The surface that this nanobody covered on its target, a DUF4325 domain-containing protein from Bacteroidota, was a patch of strands bordered by loops and helical segments, where nonpolar side chains lay among charged ones. Every structure and outcome described here came from prediction, and no binding was measured.

Target sequence: MERIKIALTPDHRGTNSTTFTGRTEGEAVRKTLDLSSKDNDNNKYEITIPPQTTSFNPSFYLGLFFDSIKKLRGLDAFKEKYSIVFLDTNSTIKNVLQKNIEECERKANNEYLGKTGINILL

Starting nanobody: QWQLVESGGGLVQAGGSLRLSCTASGFTFPILDMGWYRQTAGNEREWVAFIYDGGITEYADSVKGRFTISRDNAKNTVYLQMNSLKPEDTAVYYCAAVADGRRSSGPYWGQGTPVTVSS

Computed backbone of the complex, before any changes:
Amino acid sequence: MERIKIALTPDHRGTNSTTFTGRTEGEAVRKTLDLSSKDNDNNKYEITIPPQTTSFNPSFYLGLFFDSIKKLRGLDAFKEKYSIVFLDTNSTIKNVLQKNIEECERKANNEYLGKTGINILL
Amino acid sequence: QWQLVESGGGLVQAGGSLRLSCTASGFTFPILDMGWYRQTAGNEREWVAFIYDGGITEYADSVKGRFTISRDNAKNTVYLQMNSLKPEDTAVYYCAAVADGRRSSGPYWGQGTPVTVSS
Repeated sequence: MERIKIALTPDHRGTNSTTFTGRTEGEAVRKTLDLSSKDNDNNKYEITIPPQTTSFNPSFYLGLFFDSIKKLRGLDAFKEKYSIVFLDTNSTIKNVLQKNIEECERKANNEYLGKTGINILL
Repeated sequence: QWQLVESGGGLVQAGGSLRLSCTASGFTFPILDMGWYRQTAGNEREWVAFIYDGGITEYADSVKGRFTISRDNAKNTVYLQMNSLKPEDTAVYYCAAVADGRRSSGPYWGQGTPVTVSS
């Protein structure tokens, strides 16, 4: 099945920034991209990270994706539907960004598992 | 079947100018972003400039102020105006397109157009 591309842009990094940061900023981008609708469809998506990006921060990742992770019932299901691709071709930059994404995933999974434990009280 | 057709490469003296163009055709999906990368033998392909769907532009530090990217959305064509060229700009320049729809990871690539800047 082909993946439909969702392009992040420099506007989503903030003014003169090379970094994706901020939970409220991630939430605003989520609304702009209409991820809530995409979460409910049968498509798979590839999210492209623009060139010259030097950092991808967990707060932004959570703002952008945490509601999708909850709706899809976990990080594994989320990653089946949404993949991330770096448009910069420099291997050093890609390695840094890959480590950033892995940290984002660990934090998102931890928050999801904590919220799942809280829901058990019902 | 999709195609990215580059043109405008060639030989130029240092300090000179070249204008590259790349036309996308045969895409059954919207093209979101277009841009340019370059590569020298034995090295990684290097990002040069991008123009995004909304018209925002972005440049590698090594070309800021010398290169200008522009786009004609009606023709799915991207241009790279390269001024004040230096010998270190010598490379094969590849057009890239990020298109919505079918594909493996990353952008669609053109065949490349060689640029040689002589001292």

Numbering runs sequentially along each chain, not by an antibody scheme. At the start, the binder's CDR2 loop lay against target T9, P10, D11, R13, P50, P51 and L87, while its framework met target P51, Q52, L87, T89 and S91. CDR1 touched target K5, and CDR3 reached target E2, E46 and L87. Each trial swapped binder residues in the baseline, the best design up to that point.

## Trial 1: Positions 32, 99 and 100

Swapping L to H at position 32 in CDR1, with A to V at position 99 and D to E at position 100 in CDR3, left the design far behind in the prediction. Binder L32 had rested against target K5, while the other two only grazed that strand. Polar histidine may have replaced leucine poorly, but the variant could not be placed reliably, and no swap was isolated.

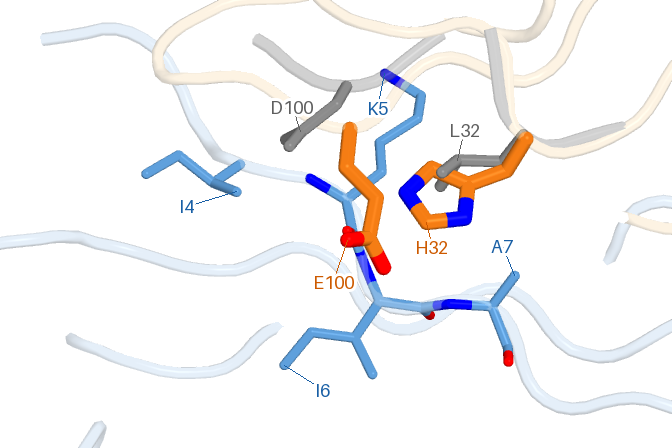
The swaps L to H at position 32 and D to E at position 100 are overlaid on the earlier pose, with old side chains gray, new ones orange and target I4, K5, I6 and A7 blue. Only one of the repeated predictions is pictured each time, with dashes for its possible hydrogen bonds; a bond that most other predictions lack is treated as absent in the text.

## Trial 2: Position 102

With R to P at position 102 in CDR3, the design came out behind in the prediction. The arginine had lain against target E2, and the variant had no dependable pose. Proline restricts the backbone and lacks an amide hydrogen, which may have disturbed the loop.

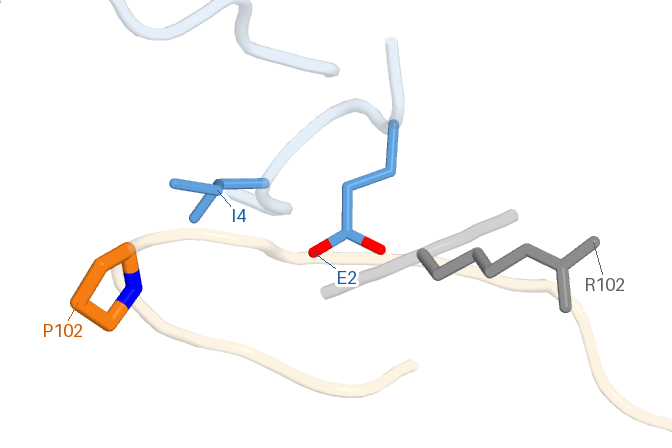
R to P at position 102 is overlaid on the earlier pose near target E2 and I4.

## Trial 3: Position 105

Another CDR3 swap, S to M at position 105, fell far behind in the prediction. The serine had only brushed target E46 and V85. There may have been too little room for methionine, although no reliable complex emerged to confirm this.

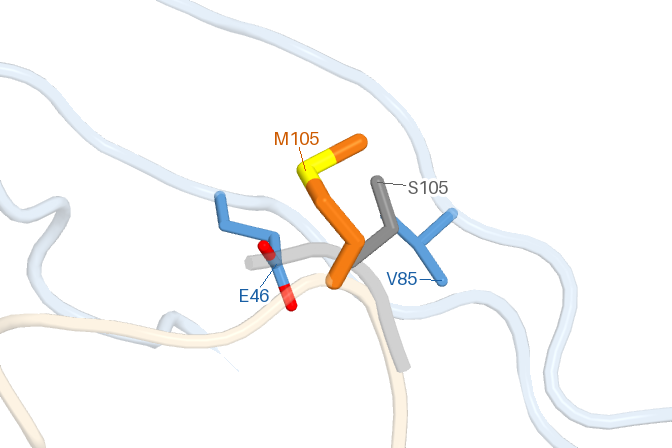
S to M at position 105 appears beside target E46 and V85.

## Trial 4: Position 50

The prediction put F to I at position 50, in CDR2, far behind the baseline. The phenylalanine had packed against target P51 and L87, whereas the variant's placement was uncertain. Isoleucine is also hydrophobic, but its shorter, branched shape probably could not span both residues.

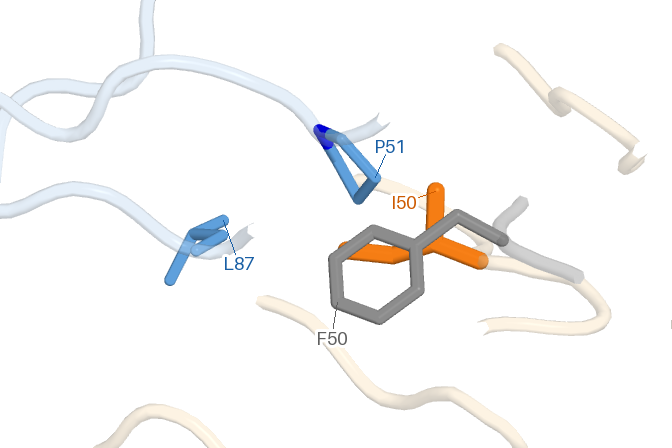
F to I at position 50 is shown with target P51 and L87.

## Trial 5: Positions 33, 100 and 102

This trial combined D to L at position 33 in CDR1 with D to E at position 100 and R to S at position 102, and came out ahead in the prediction. Binder L33 made only glancing contact with target A7 and L87. Binder E100 packed against target I4 and formed a backbone-to-backbone hydrogen bond with target K5, where aspartate had merely grazed both.

Binder S102 lay against target K5, and binder R103 took over the contact with target E2. Binder L32 also reached target A7, while binder Y52 lost target P50. A closer fit along the target strand plausibly helped, though no single swap could be credited. All three entered the baseline.

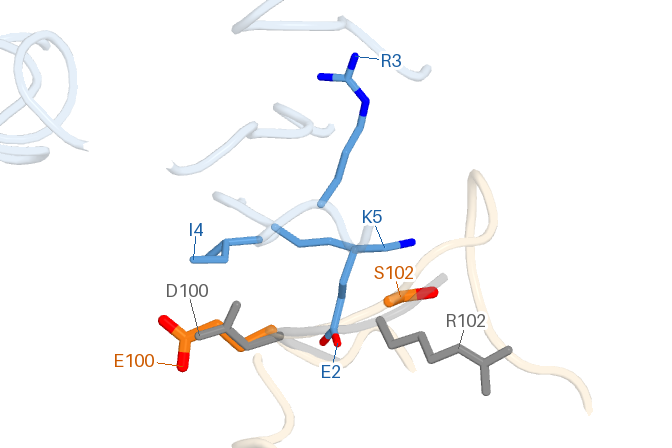
D to E at position 100 and R to S at position 102 appear with target E2, R3, I4 and K5.

## Trial 6: Position 33

Changing L to W at position 33 sent the design far behind the new baseline in the prediction. Leucine had sat just within reach of target A7 and L87. No trustworthy pose was found with tryptophan, whose double ring may have been too bulky there.

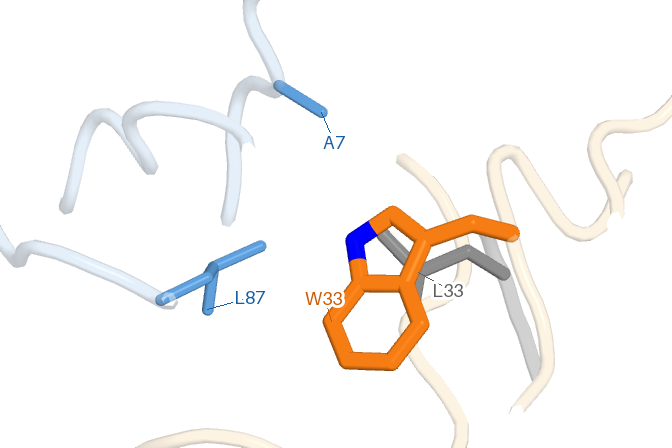
L to W at position 33 is drawn beside target A7 and L87.

## Trial 7: Positions 98 and 99

Two CDR3 swaps, V to Y at position 98 and A to S at position 99, came out far behind in the prediction. Tyrosine kept valine's contacts with target K5 and L87 and added target T48, while serine, like alanine, only skimmed target K5. Binder W47 and E58 gained contacts too, but binder S105 and G106 lost their hydrogen bonds to target E46. The larger ring may have displaced that part of the loop.

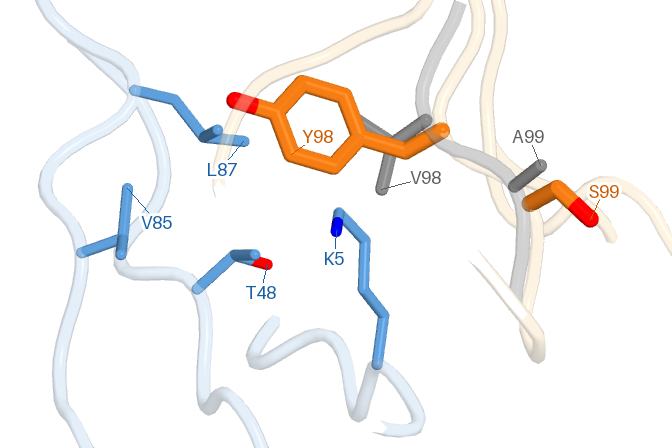
V to Y at position 98 and A to S at position 99 appear with target K5, T48, V85 and L87.

## Trial 8: Positions 50 and 52

Pairing F to Y at position 50 with Y to L at position 52, both in CDR2, put the variant far behind in the prediction. Binder F50 had covered target P51 and L87, and binder Y52 had covered target T9 and P10. Burying a hydroxyl or losing a ring could each have been costly, but the complex was too uncertain to distinguish them.

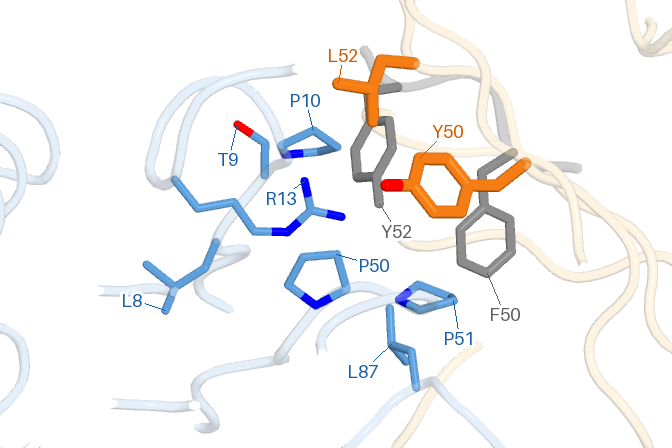
F to Y at position 50 and Y to L at position 52 are shown near target T9, P10, P51 and L87.

## Trial 9: Positions 50, 58 and 102

A variant carrying F to D at position 50, E to D at position 58 and S to N at position 102 finished far behind in the prediction. It lacked a convincing pose. In the baseline, binder E58 in CDR2 had formed a salt bridge with target R13, and binder S102 had touched target K5. Placing a charge against nonpolar target P51 and L87 seemed the likeliest cause, though it was not tested alone.

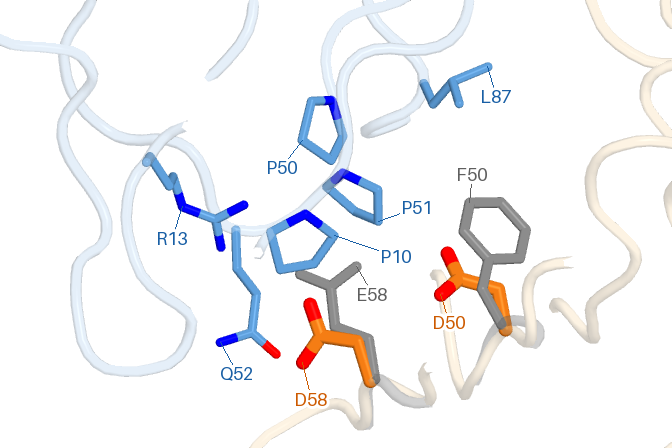
F to D at position 50 and E to D at position 58 are overlaid on the earlier pose near target P10, R13, P51 and L87.

## Trial 10: Positions 101 and 106

Together, G to H at position 101 and G to Q at position 106, both in CDR3, came out ahead in the prediction. Histidine packed against target I4, where glycine had only brushed target E2 and R3. Glutamine held no steady contact, giving up glycine's backbone hydrogen bonds to target K5 and E46.

Elsewhere, binder E44 gained packing with target N90 and binder S105 with target V85, while binder R103 left target E2. The added packing, or a less flexible loop, may have outweighed the losses. Both swaps were carried forward.

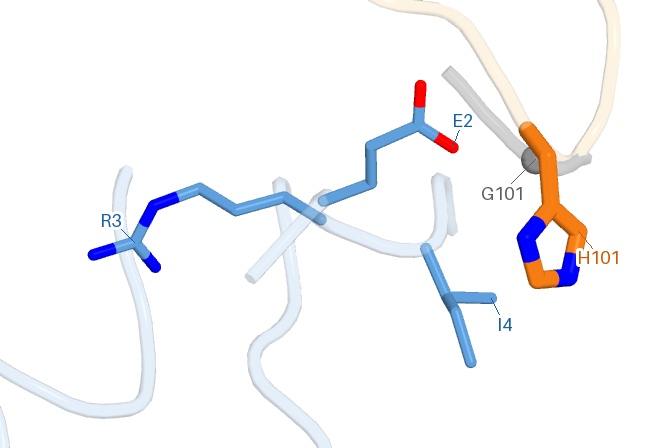
G to H at position 101 appears with target E2, R3 and I4.

## Trial 11: Position 99

The swap of A to W at position 99 came out behind in the prediction. Despite its size, tryptophan only grazed target K5, as alanine had. Binder V98 lost its packing with target L87, and binder E44 with target N90 and S91, suggesting that the bulk disturbed the fit indirectly.

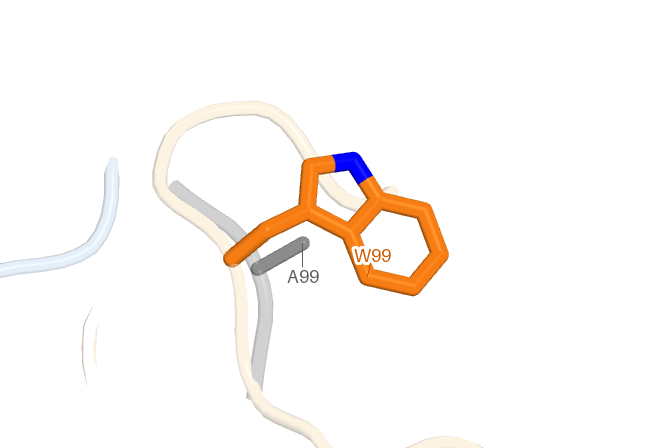
A to W at position 99 is shown with no target residue near enough to draw.

## Trial 12: Position 58

Tried alone, E to D at position 58 moved ahead in the prediction and joined the baseline. Aspartate kept both the packing against target P10 and the salt bridge with target R13, so the contacts did not explain the gain. The result suggested that the setback in trial 9 had come from the accompanying swaps.

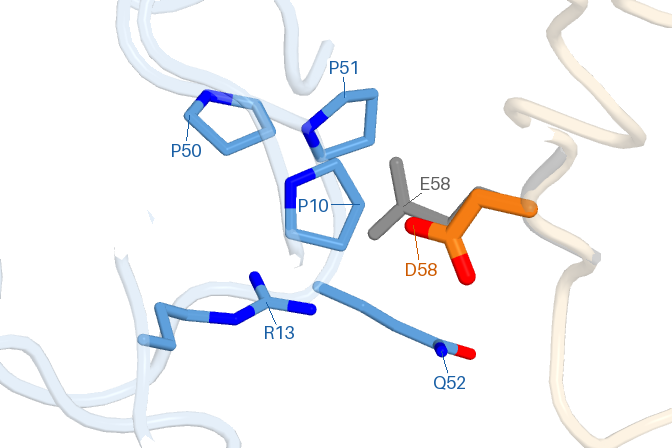
E to D at position 58 is drawn with target P10, R13, P50, P51 and Q52.

## Trial 13: Position 104

After S to G at position 104 in CDR3, the design landed far behind in the prediction. The serine's backbone had hydrogen-bonded to target K5, whereas glycine made no lasting contact and the binder shifted on the target. Glycine can form such a bond too, so its greater flexibility was a plausible cause.

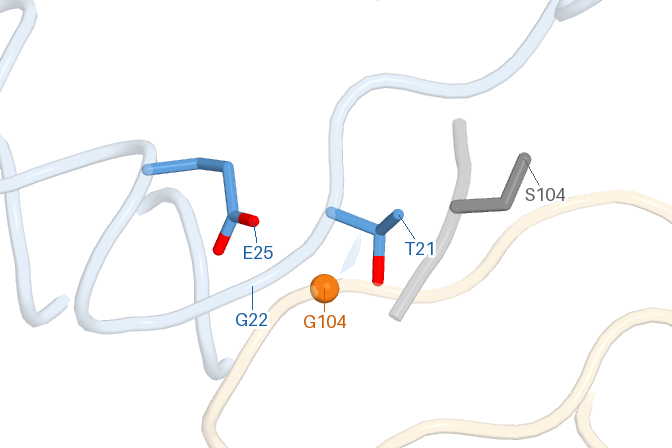
S to G at position 104 is shown near target T21, G22 and E25, with the earlier binder overlaid on the variant's pose.

## Trial 14: Position 98

The prediction placed V to D at position 98 far behind. Valine had nestled against target K5 and L87, and the variant gave no reliable pose. Aspartate might have paired with the lysine, but burying its charge beside leucine probably cost more.

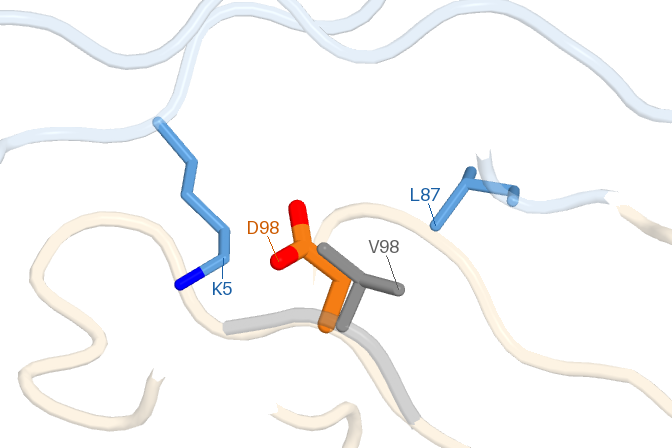
V to D at position 98 is overlaid on the earlier pose beside target K5 and L87.

## Trial 15: Positions 52 and 58

Combining Y to R at position 52 with D to N at position 58 left the design far behind in the prediction. The swaps removed the ring on target T9 and P10 and the charge paired with target R13. That arginine may also have repelled the new one, though no dependable structure showed this.

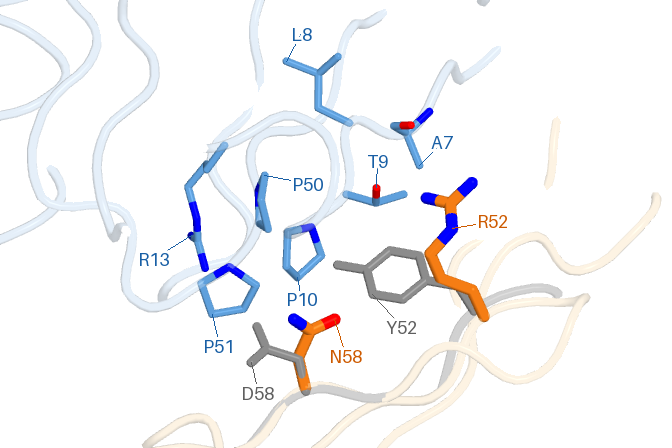
Y to R at position 52 and D to N at position 58 are overlaid on the earlier pose near target T9, P10 and R13.

## The final design and the target's preferences

The best design was the baseline from trial 12, which came out far ahead of the start in the prediction. It carried L33, D58, E100, H101, S102 and Q106.

Final nanobody: QWQLVESGGGLVQAGGSLRLSCTASGFTFPILLMGWYRQTAGNEREWVAFIYDGGITDYADSVKGRFTISRDNAKNTVYLQMNSLKPEDTAVYYCAAVAEHSRSSQPYWGQGTPVTVSS

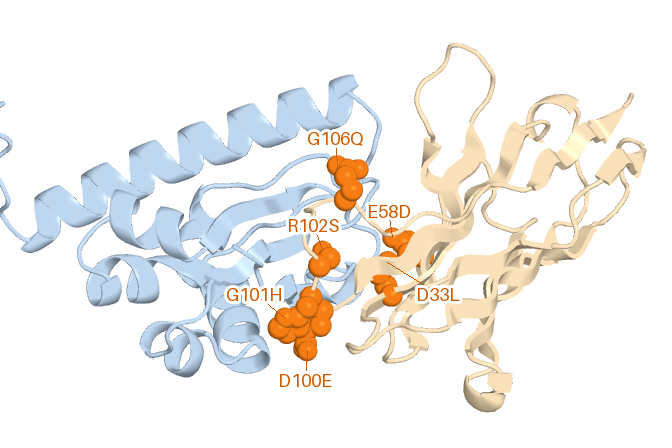
The whole final complex shows the target in pale blue, the binder in pale orange and the side chains that differ from the start as orange spheres.

In CDR2, the predictions favored phenylalanine at position 50 against target P51 and L87, and an acid at position 58, preferably aspartate, beside target R13. Binder Y52 remained on target T9 and P10, though it was never swapped alone. The binder's framework residues Y37, E44, R45 and W47 supplied packing and hydrogen bonds, but alternatives went untested.

In CDR3, the predictions favored compact, nonpolar V98 against target K5 and L87. Binder E100, H101 and S102, each introduced alongside other swaps, lined target E2, I4 and K5. Serine suited position 104, with its backbone bond to target K5, and position 105, beside target E46 and V85. The swaps to avoid, as modelled, were very bulky residues at binder positions 33, 98, 99 and 105, acids facing target L87, proline at position 102 and glycine at position 104.